This site on a predicted 4-carboxymuconolactone decarboxylase posed a problem of mixed chemistry. Its helices and loops placed lysines, an arginine and glutamates among nonpolar side chains and exposed backbone, so an antibody Fv had to cover greasy patches while accommodating charges of both signs.

Target sequence: MLFTAFFKEAEVDPKEIAKKTGKTAKLYFSTVKEEEKPYNLWRHFDKELAKDMSLYITGQMYAREKIPHQTRQLVTVAALTVLSKPDELKLHTHAALNVGCTKEEIAEVIFQTSIYGGVPAANTALTVLKEVLEERGEE

Starting Fv: VH: EVQLVESGAEVKKPGSSVKVSCKASGGTFSKDVISWVRQAPGQGLEWMGRIIVSTGSTRYAQKFQGRVTITADESTSTAYMELSSLRSEDTAVYYCARSDYLRPENGFDYWGQGTTVTVSS VL: QSALTQPASVSGSLGQSVTISCTGTSSDIGQFPYVSWYQQHPGKAPNLMIYDDERASGVSNRFSGSKSGNTASLTISGLQAEDEADYYCSSWMGNRGFVFGGGTKLTVL

A model of the two together, with the target as the first chain:
């Protein structure tokens, strides 16, 4: 009882997680086409699992408060650049811009990753950035 | 809780620069996003730019790009806005305003009292 | 610069309700649906009233915000004399920052 009561007071309310998920997804991905969202791909195969993954990734990971969204998304761009995942990078390039990162900051992060992931991965990432800027009219 | 106190009124000549300060208290300055918003006499509000204090990242409205510089000093919990090449159209009240760095999209929950800058010959 | 259109003025009688509109485009309010509302009394700094669909701390439940398509709305019910002020909407546009509407003068009759 005492141990359970302590953790219940610290436990994140499920309604609060759902609210954070919605607000963070709206902030990050409002400019992303619905057909490009992995959520819709997962939902095609399993609606409950897609919801659970969104609550965890978006609501609990991306919504963490230790660093600003701008920093979090620049780290994400760096990781996806090195992994050479252009579809996921496109989503997160939109997210970085939507939370207030500049194209100059995003490009600088990509430039630096070439030391670790190689020039071809950086080329792919710069191509994604250029495409996203064209889609947004922000070239 | 959070309070923003700006520096005093300024009278400037055309072609000069002005630097307005904004001292924050009652919160955690490193978690602030500080924007500058101006209002010319009888006119509406105009966003000029912002700084994310923790990272030093700045963004300026296109209208002010090249003339405005926004900085922050964490040791004094003070943000600054410098506007150069002043002209009579820059006569306005200049506000600093704060948003939380976790929800910058929620707008400005705390405002300074405003600094009147008058540009005249 | 004002990319958001507000009526220049609105009026209402004590105890009535008024709605102030804030209209943008599919590339601002439609795409970046974060609208905040500010009240400004003469000679004073603006004060945050509504952000998204929530009231700011200490704001009366007479104030509410809503959005439909490219238009956000501020509704003030039970009008009081102290509600007479200028009202501004603002939209978050990500890396482009904020834009304000032109402002609406509310007169309480």

All structures and binding outcomes here were computed, and none came from an assay. H: and L: mark the binder's heavy and light chains, target residues have no prefix, and numbering is sequential along each chain. The baseline means the best design up to that point.

## Variant 1

The binder bearing H:S57H+H:R59V+H:E105I was predicted to underperform the baseline. H:S57 had hydrogen-bonded to the target's E105, H:R59 had grazed T102, and H:E105 had rested against L27. The variant could not be placed reliably, so its new contacts were unknown.

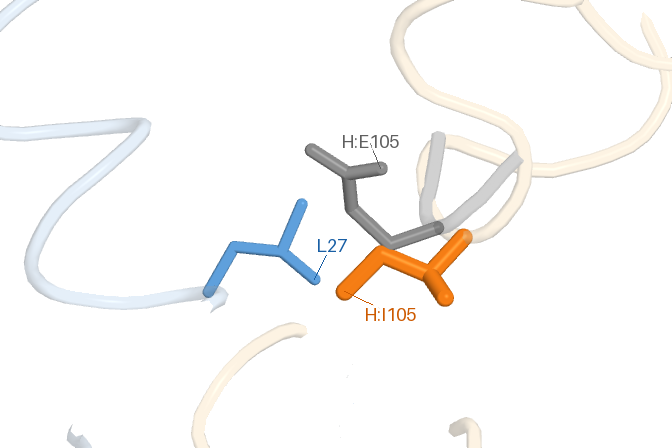
H:E105I is overlaid on the earlier pose near L27, with the old side chain gray, the new one orange and the target blue. The close-ups each come from a single predicted structure, whose polar contacts are dashed; the text counts only contacts that most of the models share.

## Variant 2

In the calculations, L:P33A+L:Y34F+L:G94N appeared to compromise binding severely. L:P33 had lain against K26, L:Y34 had hydrogen-bonded to the backbone of K23 and L27, and L:G94 had skimmed L97, N98 and G100. No dependable structure emerged, and no single edit could be blamed.

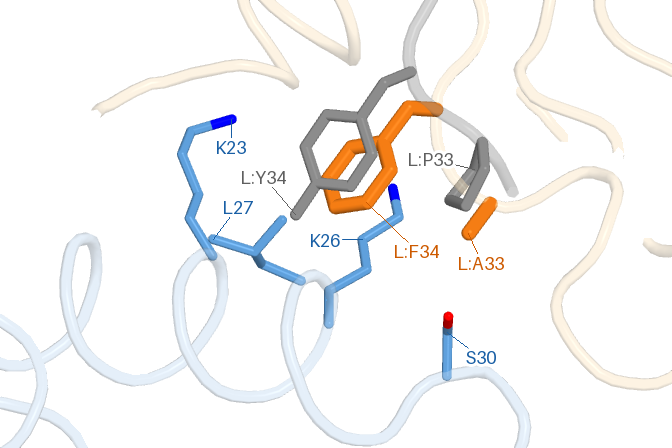
L:Y34F and L:P33A are shown with K23, K26, L27 and S30.

## Variant 3

Swapped into the baseline, L:P33S+L:W92Y+L:R96G greatly impaired predicted binding. The edits replaced the proline against K26, the tryptophan covering V99 and G100, and the arginine paired with E138. Glycine could not keep that salt bridge, but the new binding geometry was uncertain.

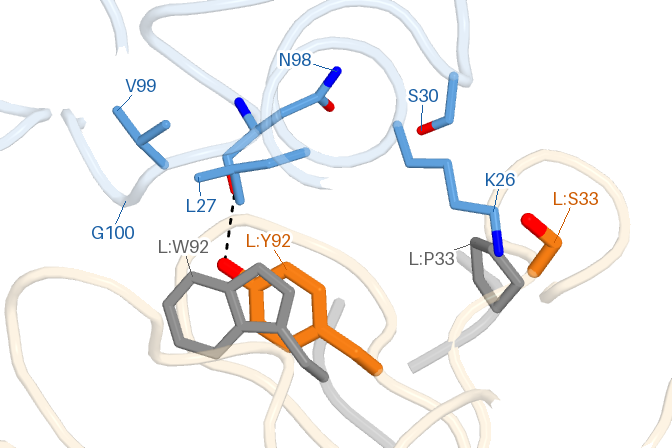
L:W92Y and L:P33S are shown with K26, S30, N98 and V99.

## Variant 4

If tested, H:Y101E+L:Y34F+L:N95D was expected to come out ahead, and it became the baseline. H:E101 still met P68, while L:F34 gave up the hydroxyl's hydrogen bonds but stayed against K26 and L27. L:D95 kept the backbone bond to L97 and turned a hydrogen bond with R136 into a salt bridge, which may have outweighed repulsion from nearby E138.

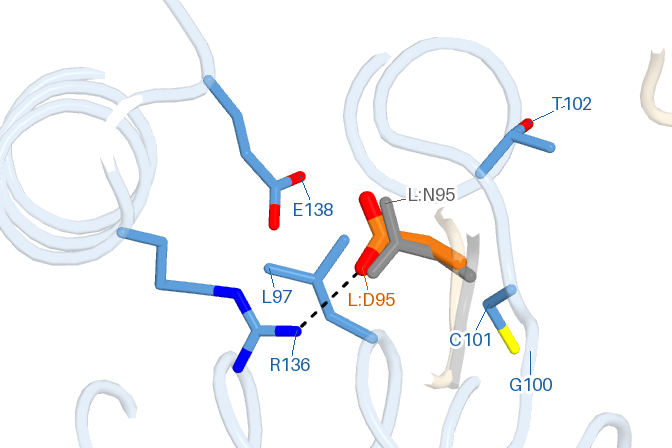
L:N95D is shown with L97, R136 and E138.

## Variant 5

With H:R103N+L:W92Y+L:D95N included, the binder was predicted to trail the baseline. H:N103 gained a hydrogen bond to K23, which switched its salt bridge from L:E54 to H:E105. L:Y92 still bonded to the N98 backbone but no longer covered V99 and G100, and neutral L:N95 gave up the charge pairing with R136.

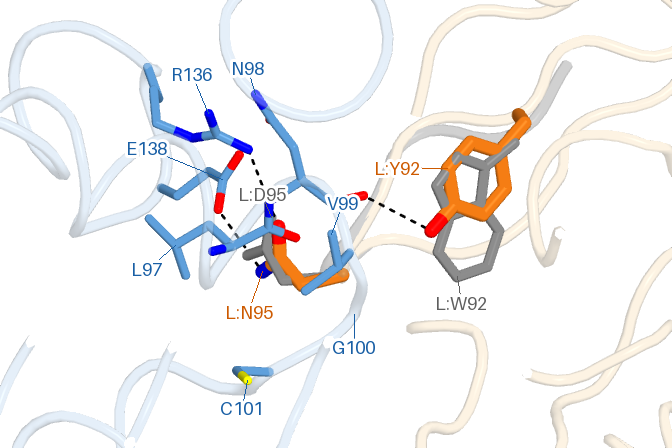
L:D95N and L:W92Y are shown with N98, V99, R136 and E138.

## Variant 6

Modelling indicated that H:R59N+H:L102I+L:D95P weakened the interface greatly, despite added packing against T102 and P68. Proline has neither an amide hydrogen nor a charge, and both the L97 backbone bond and the R136 salt bridge disappeared. L:R96 also lost its bridge to E138.

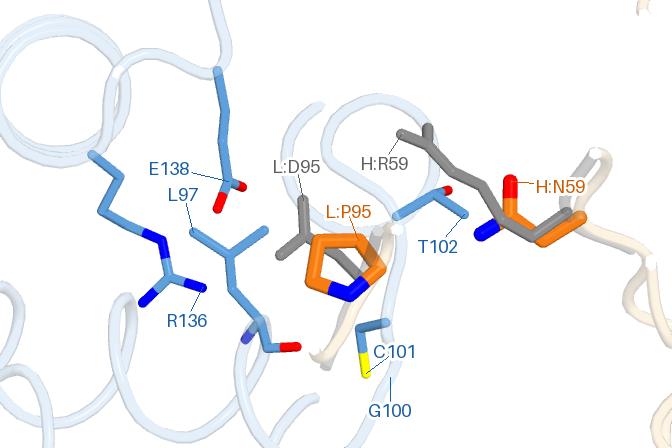
L:D95P and H:R59N are shown with L97, T102, R136 and E138.

## Variant 7

The binder bearing H:R103G fell far below the baseline in the prediction, with no trustworthy placement. The arginine had only brushed K23, T24 and H69, so contacts did not explain the loss. Glycine may have made CDR-H3 too flexible.

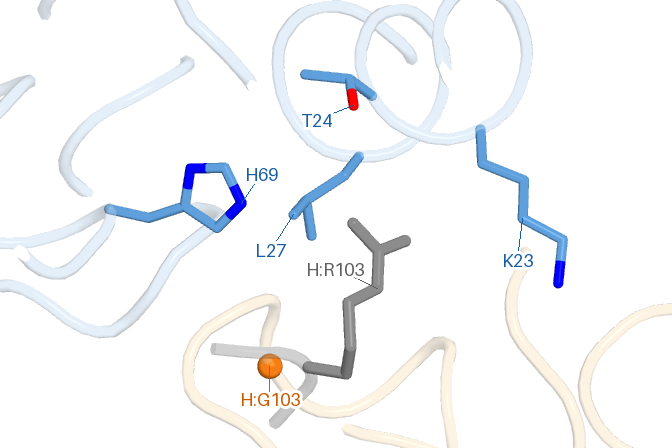
H:R103G is shown with K23, T24, L27 and H69.

## Variant 8

As computed, H:I52Y+L:M93N+L:D95N appeared to damage binding badly. H:Y52 added a hydrogen bond to the V99 backbone, and L:N93, like the methionine, made no lasting contact. L:N95 lost R136, and the light chain's contacts shifted, with L:P33 leaving K26 and L:W92 losing its bond to N98.

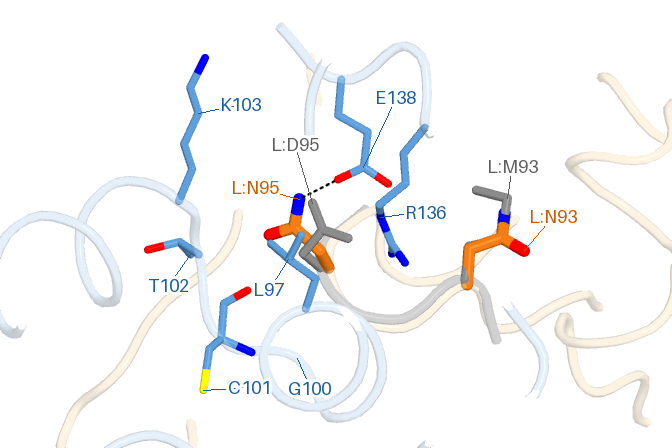
L:D95N and L:M93N are shown with L97, R136 and E138.

## Variant 9

Introduced alone, H:P104I boosted predicted binding and was carried forward. Both residues made only glancing contact with Q70 and V99, leaving the gain unexplained by contacts. Removing proline's backbone constraint may have let CDR-H3 settle better. In this new baseline, the neighboring H:R103 formed a salt bridge with E65.

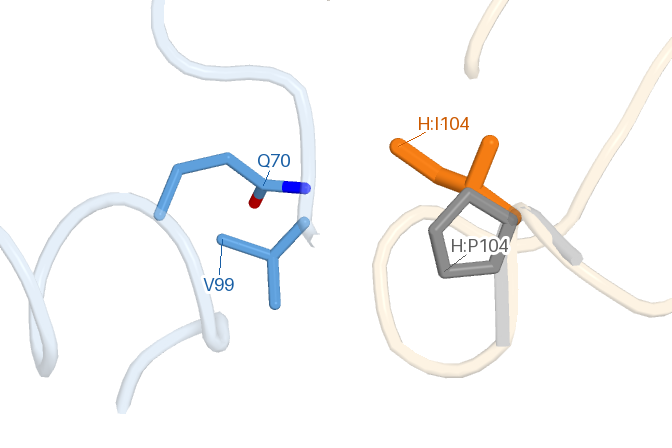
H:P104I is shown with Q70 and V99.

## Variant 10

H:L102Y+L:P33L+L:D95N was expected to come out about level with the baseline, and was not kept. H:Y102 spread across E65, I67 and P68 and added hydrogen bonds, while L:L33 exchanged packing against K26 for a backbone hydrogen bond. L:N95 reduced the R136 salt bridge to a hydrogen bond, so gains and losses may have cancelled.

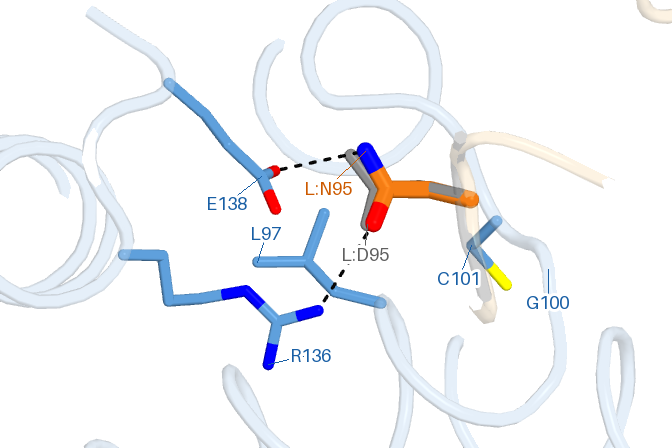
L:D95N is shown with L97, R136 and E138.

## Variant 11

With H:S57R+H:R103F+L:R96S in place, the binder was predicted to lag far behind. Phenylalanine could not reproduce the H:R103 salt bridge to E65, and a much longer residue replaced the serine bonded to the target's E105. L:R96 had only grazed E138. The complex was too uncertain to show new contacts.

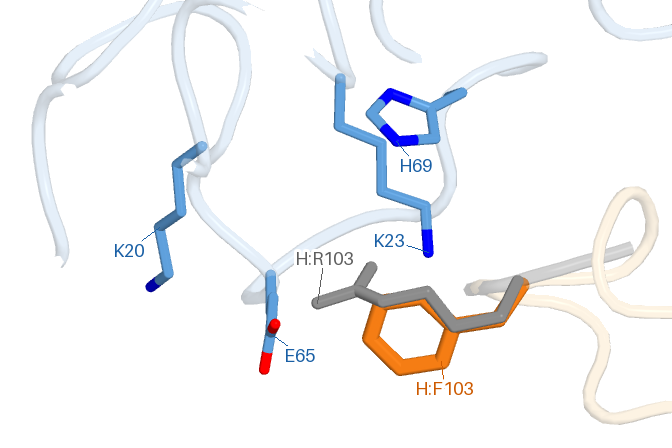
H:R103F is shown with K20, K23, E65 and H69.

## Variant 12

The model suggested that H:I52Y+H:R103N+L:D95N weakened the interface. H:Y52 again reached the V99 backbone and H:N103 bonded to K23, but the salt bridges to E65 and R136 were gone. Neutral amides may have been poor substitutes for these charged partners.

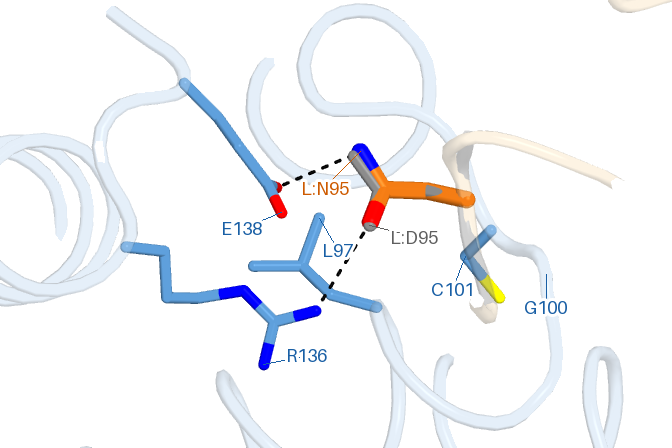
L:D95N is shown with L97, G100, R136 and E138.

## Variant 13

The binder bearing H:S57R+H:R103K+L:E54A was modelled as weaker than the baseline. H:R57 gained a salt bridge to the target's E105, and H:K103 retained the one to E65 but sat near positively charged K23. L:A54 lost the bridges to K19 and K23, and H:I52 came away from Q70.

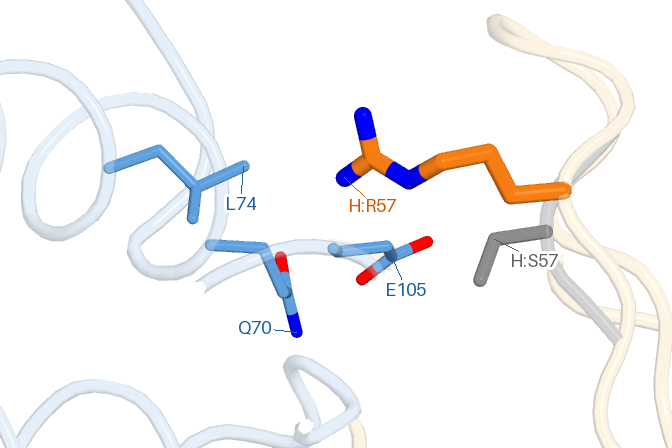
H:S57R is shown with the target's Q70, L74 and E105.

## Variant 14

In the prediction, H:L102Y+L:W92L+L:D95A appeared to compromise binding heavily. The tyrosine again covered E65, I67 and P68. Because it had been tolerated in variant 10, the light-chain edits were likelier causes: L:L92 scarcely reached N98, and L:A95 lost both the L97 backbone bond and the R136 bridge.

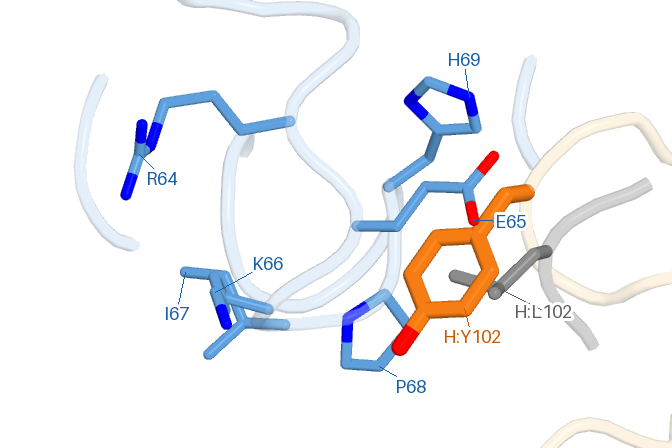
H:L102Y is shown with E65, I67, P68 and H69.

## Variant 15

Swapped into the baseline, H:I52L+L:G30Q+L:W92F improved predicted binding, and all three were carried forward. H:L52 stayed against Q70, and L:Q30 made no persistent contact. L:F92 retained V99 but lost G100 and the N98 hydrogen bond. L:R96 gained a bond to the R136 backbone and packing against E138, so the benefit may have been indirect.

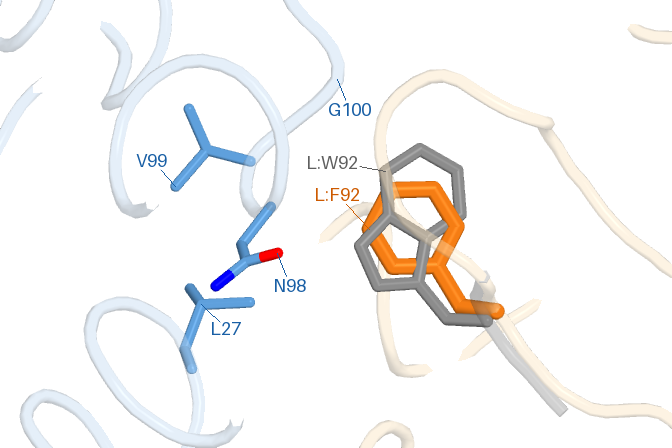
L:W92F is shown with L27, N98, V99 and G100.

## Variant 16

If tested, L:Q30G+L:E54T+L:M93L was expected to beat the baseline, and it was adopted. The restored L:G30 stayed off the target, L:T54 gave up the K23 salt bridge, and L:L93 just reached R136. H:L102 gained packing against P68 and L:P33 against S30, while L:R96 lost its R136 bond and E138 bridge. These mixed changes did not clearly explain the gain.

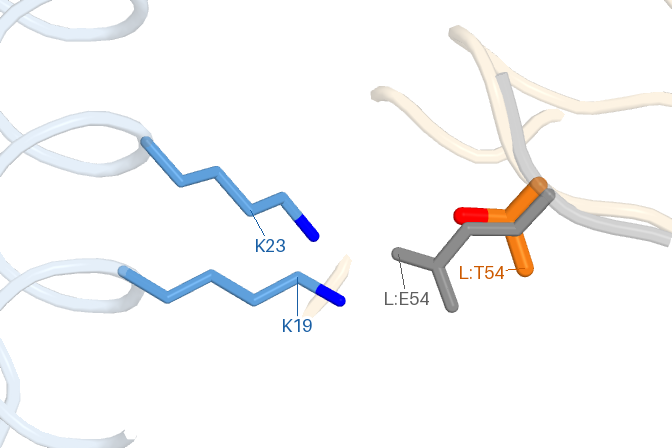
L:E54T is shown with K19 and K23.

## What the predictions favored

Variant 16 was the best design overall, predicted to bind far better than the start. It carried H:I52L+H:Y101E+H:P104I+L:Y34F+L:E54T+L:W92F+L:M93L+L:N95D.

Final Fv: VH: EVQLVESGAEVKKPGSSVKVSCKASGGTFSKDVISWVRQAPGQGLEWMGRILVSTGSTRYAQKFQGRVTITADESTSTAYMELSSLRSEDTAVYYCARSDELRIENGFDYWGQGTTVTVSS VL: QSALTQPASVSGSLGQSVTISCTGTSSDIGQFPFVSWYQQHPGKAPNLMIYDDTRASGVSNRFSGSKSGNTASLTISGLQAEDEADYYCSSFLGDRGFVFGGGTKLTVL

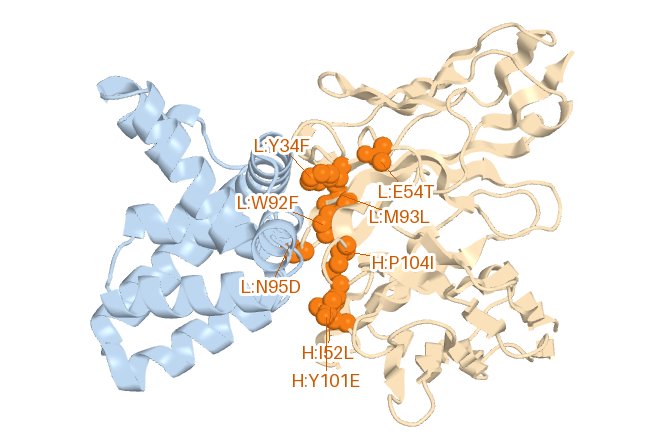
The final complex is shown with the target pale blue, the binder pale orange and side chains that differ from the start as orange spheres.

The predictions favored complementary charges spread across the site. Aspartate at L:95 paired with R136 while its backbone bonded to L97, and arginine at H:103 paired with E65. L:D52 met K26, and H:E105 and H:N106 met K23. Hydrogen bonds from H:R50 to the G100 backbone and from H:S57 to the target's E105 persisted.

Between these polar contacts, they favored nonpolar packing: phenylalanine at L:34 against K23, K26 and L27, proline at L:33 against K26 and S30, leucine at H:52 against Q70, and leucine or possibly tyrosine at H:102 against E65 and P68. Phenylalanine also served at L:92. Isoleucine at H:104 was the only gain isolated to one edit.

The predictions argued against replacing H:R103, notably with glycine, and against proline or alanine at L:95 and leucine or tyrosine at L:92, although only H:R103G was tried alone. Extra polar contacts were a poor guide, since several weaker variants gained them while favored ones shed those at L:34, L:54 and L:92.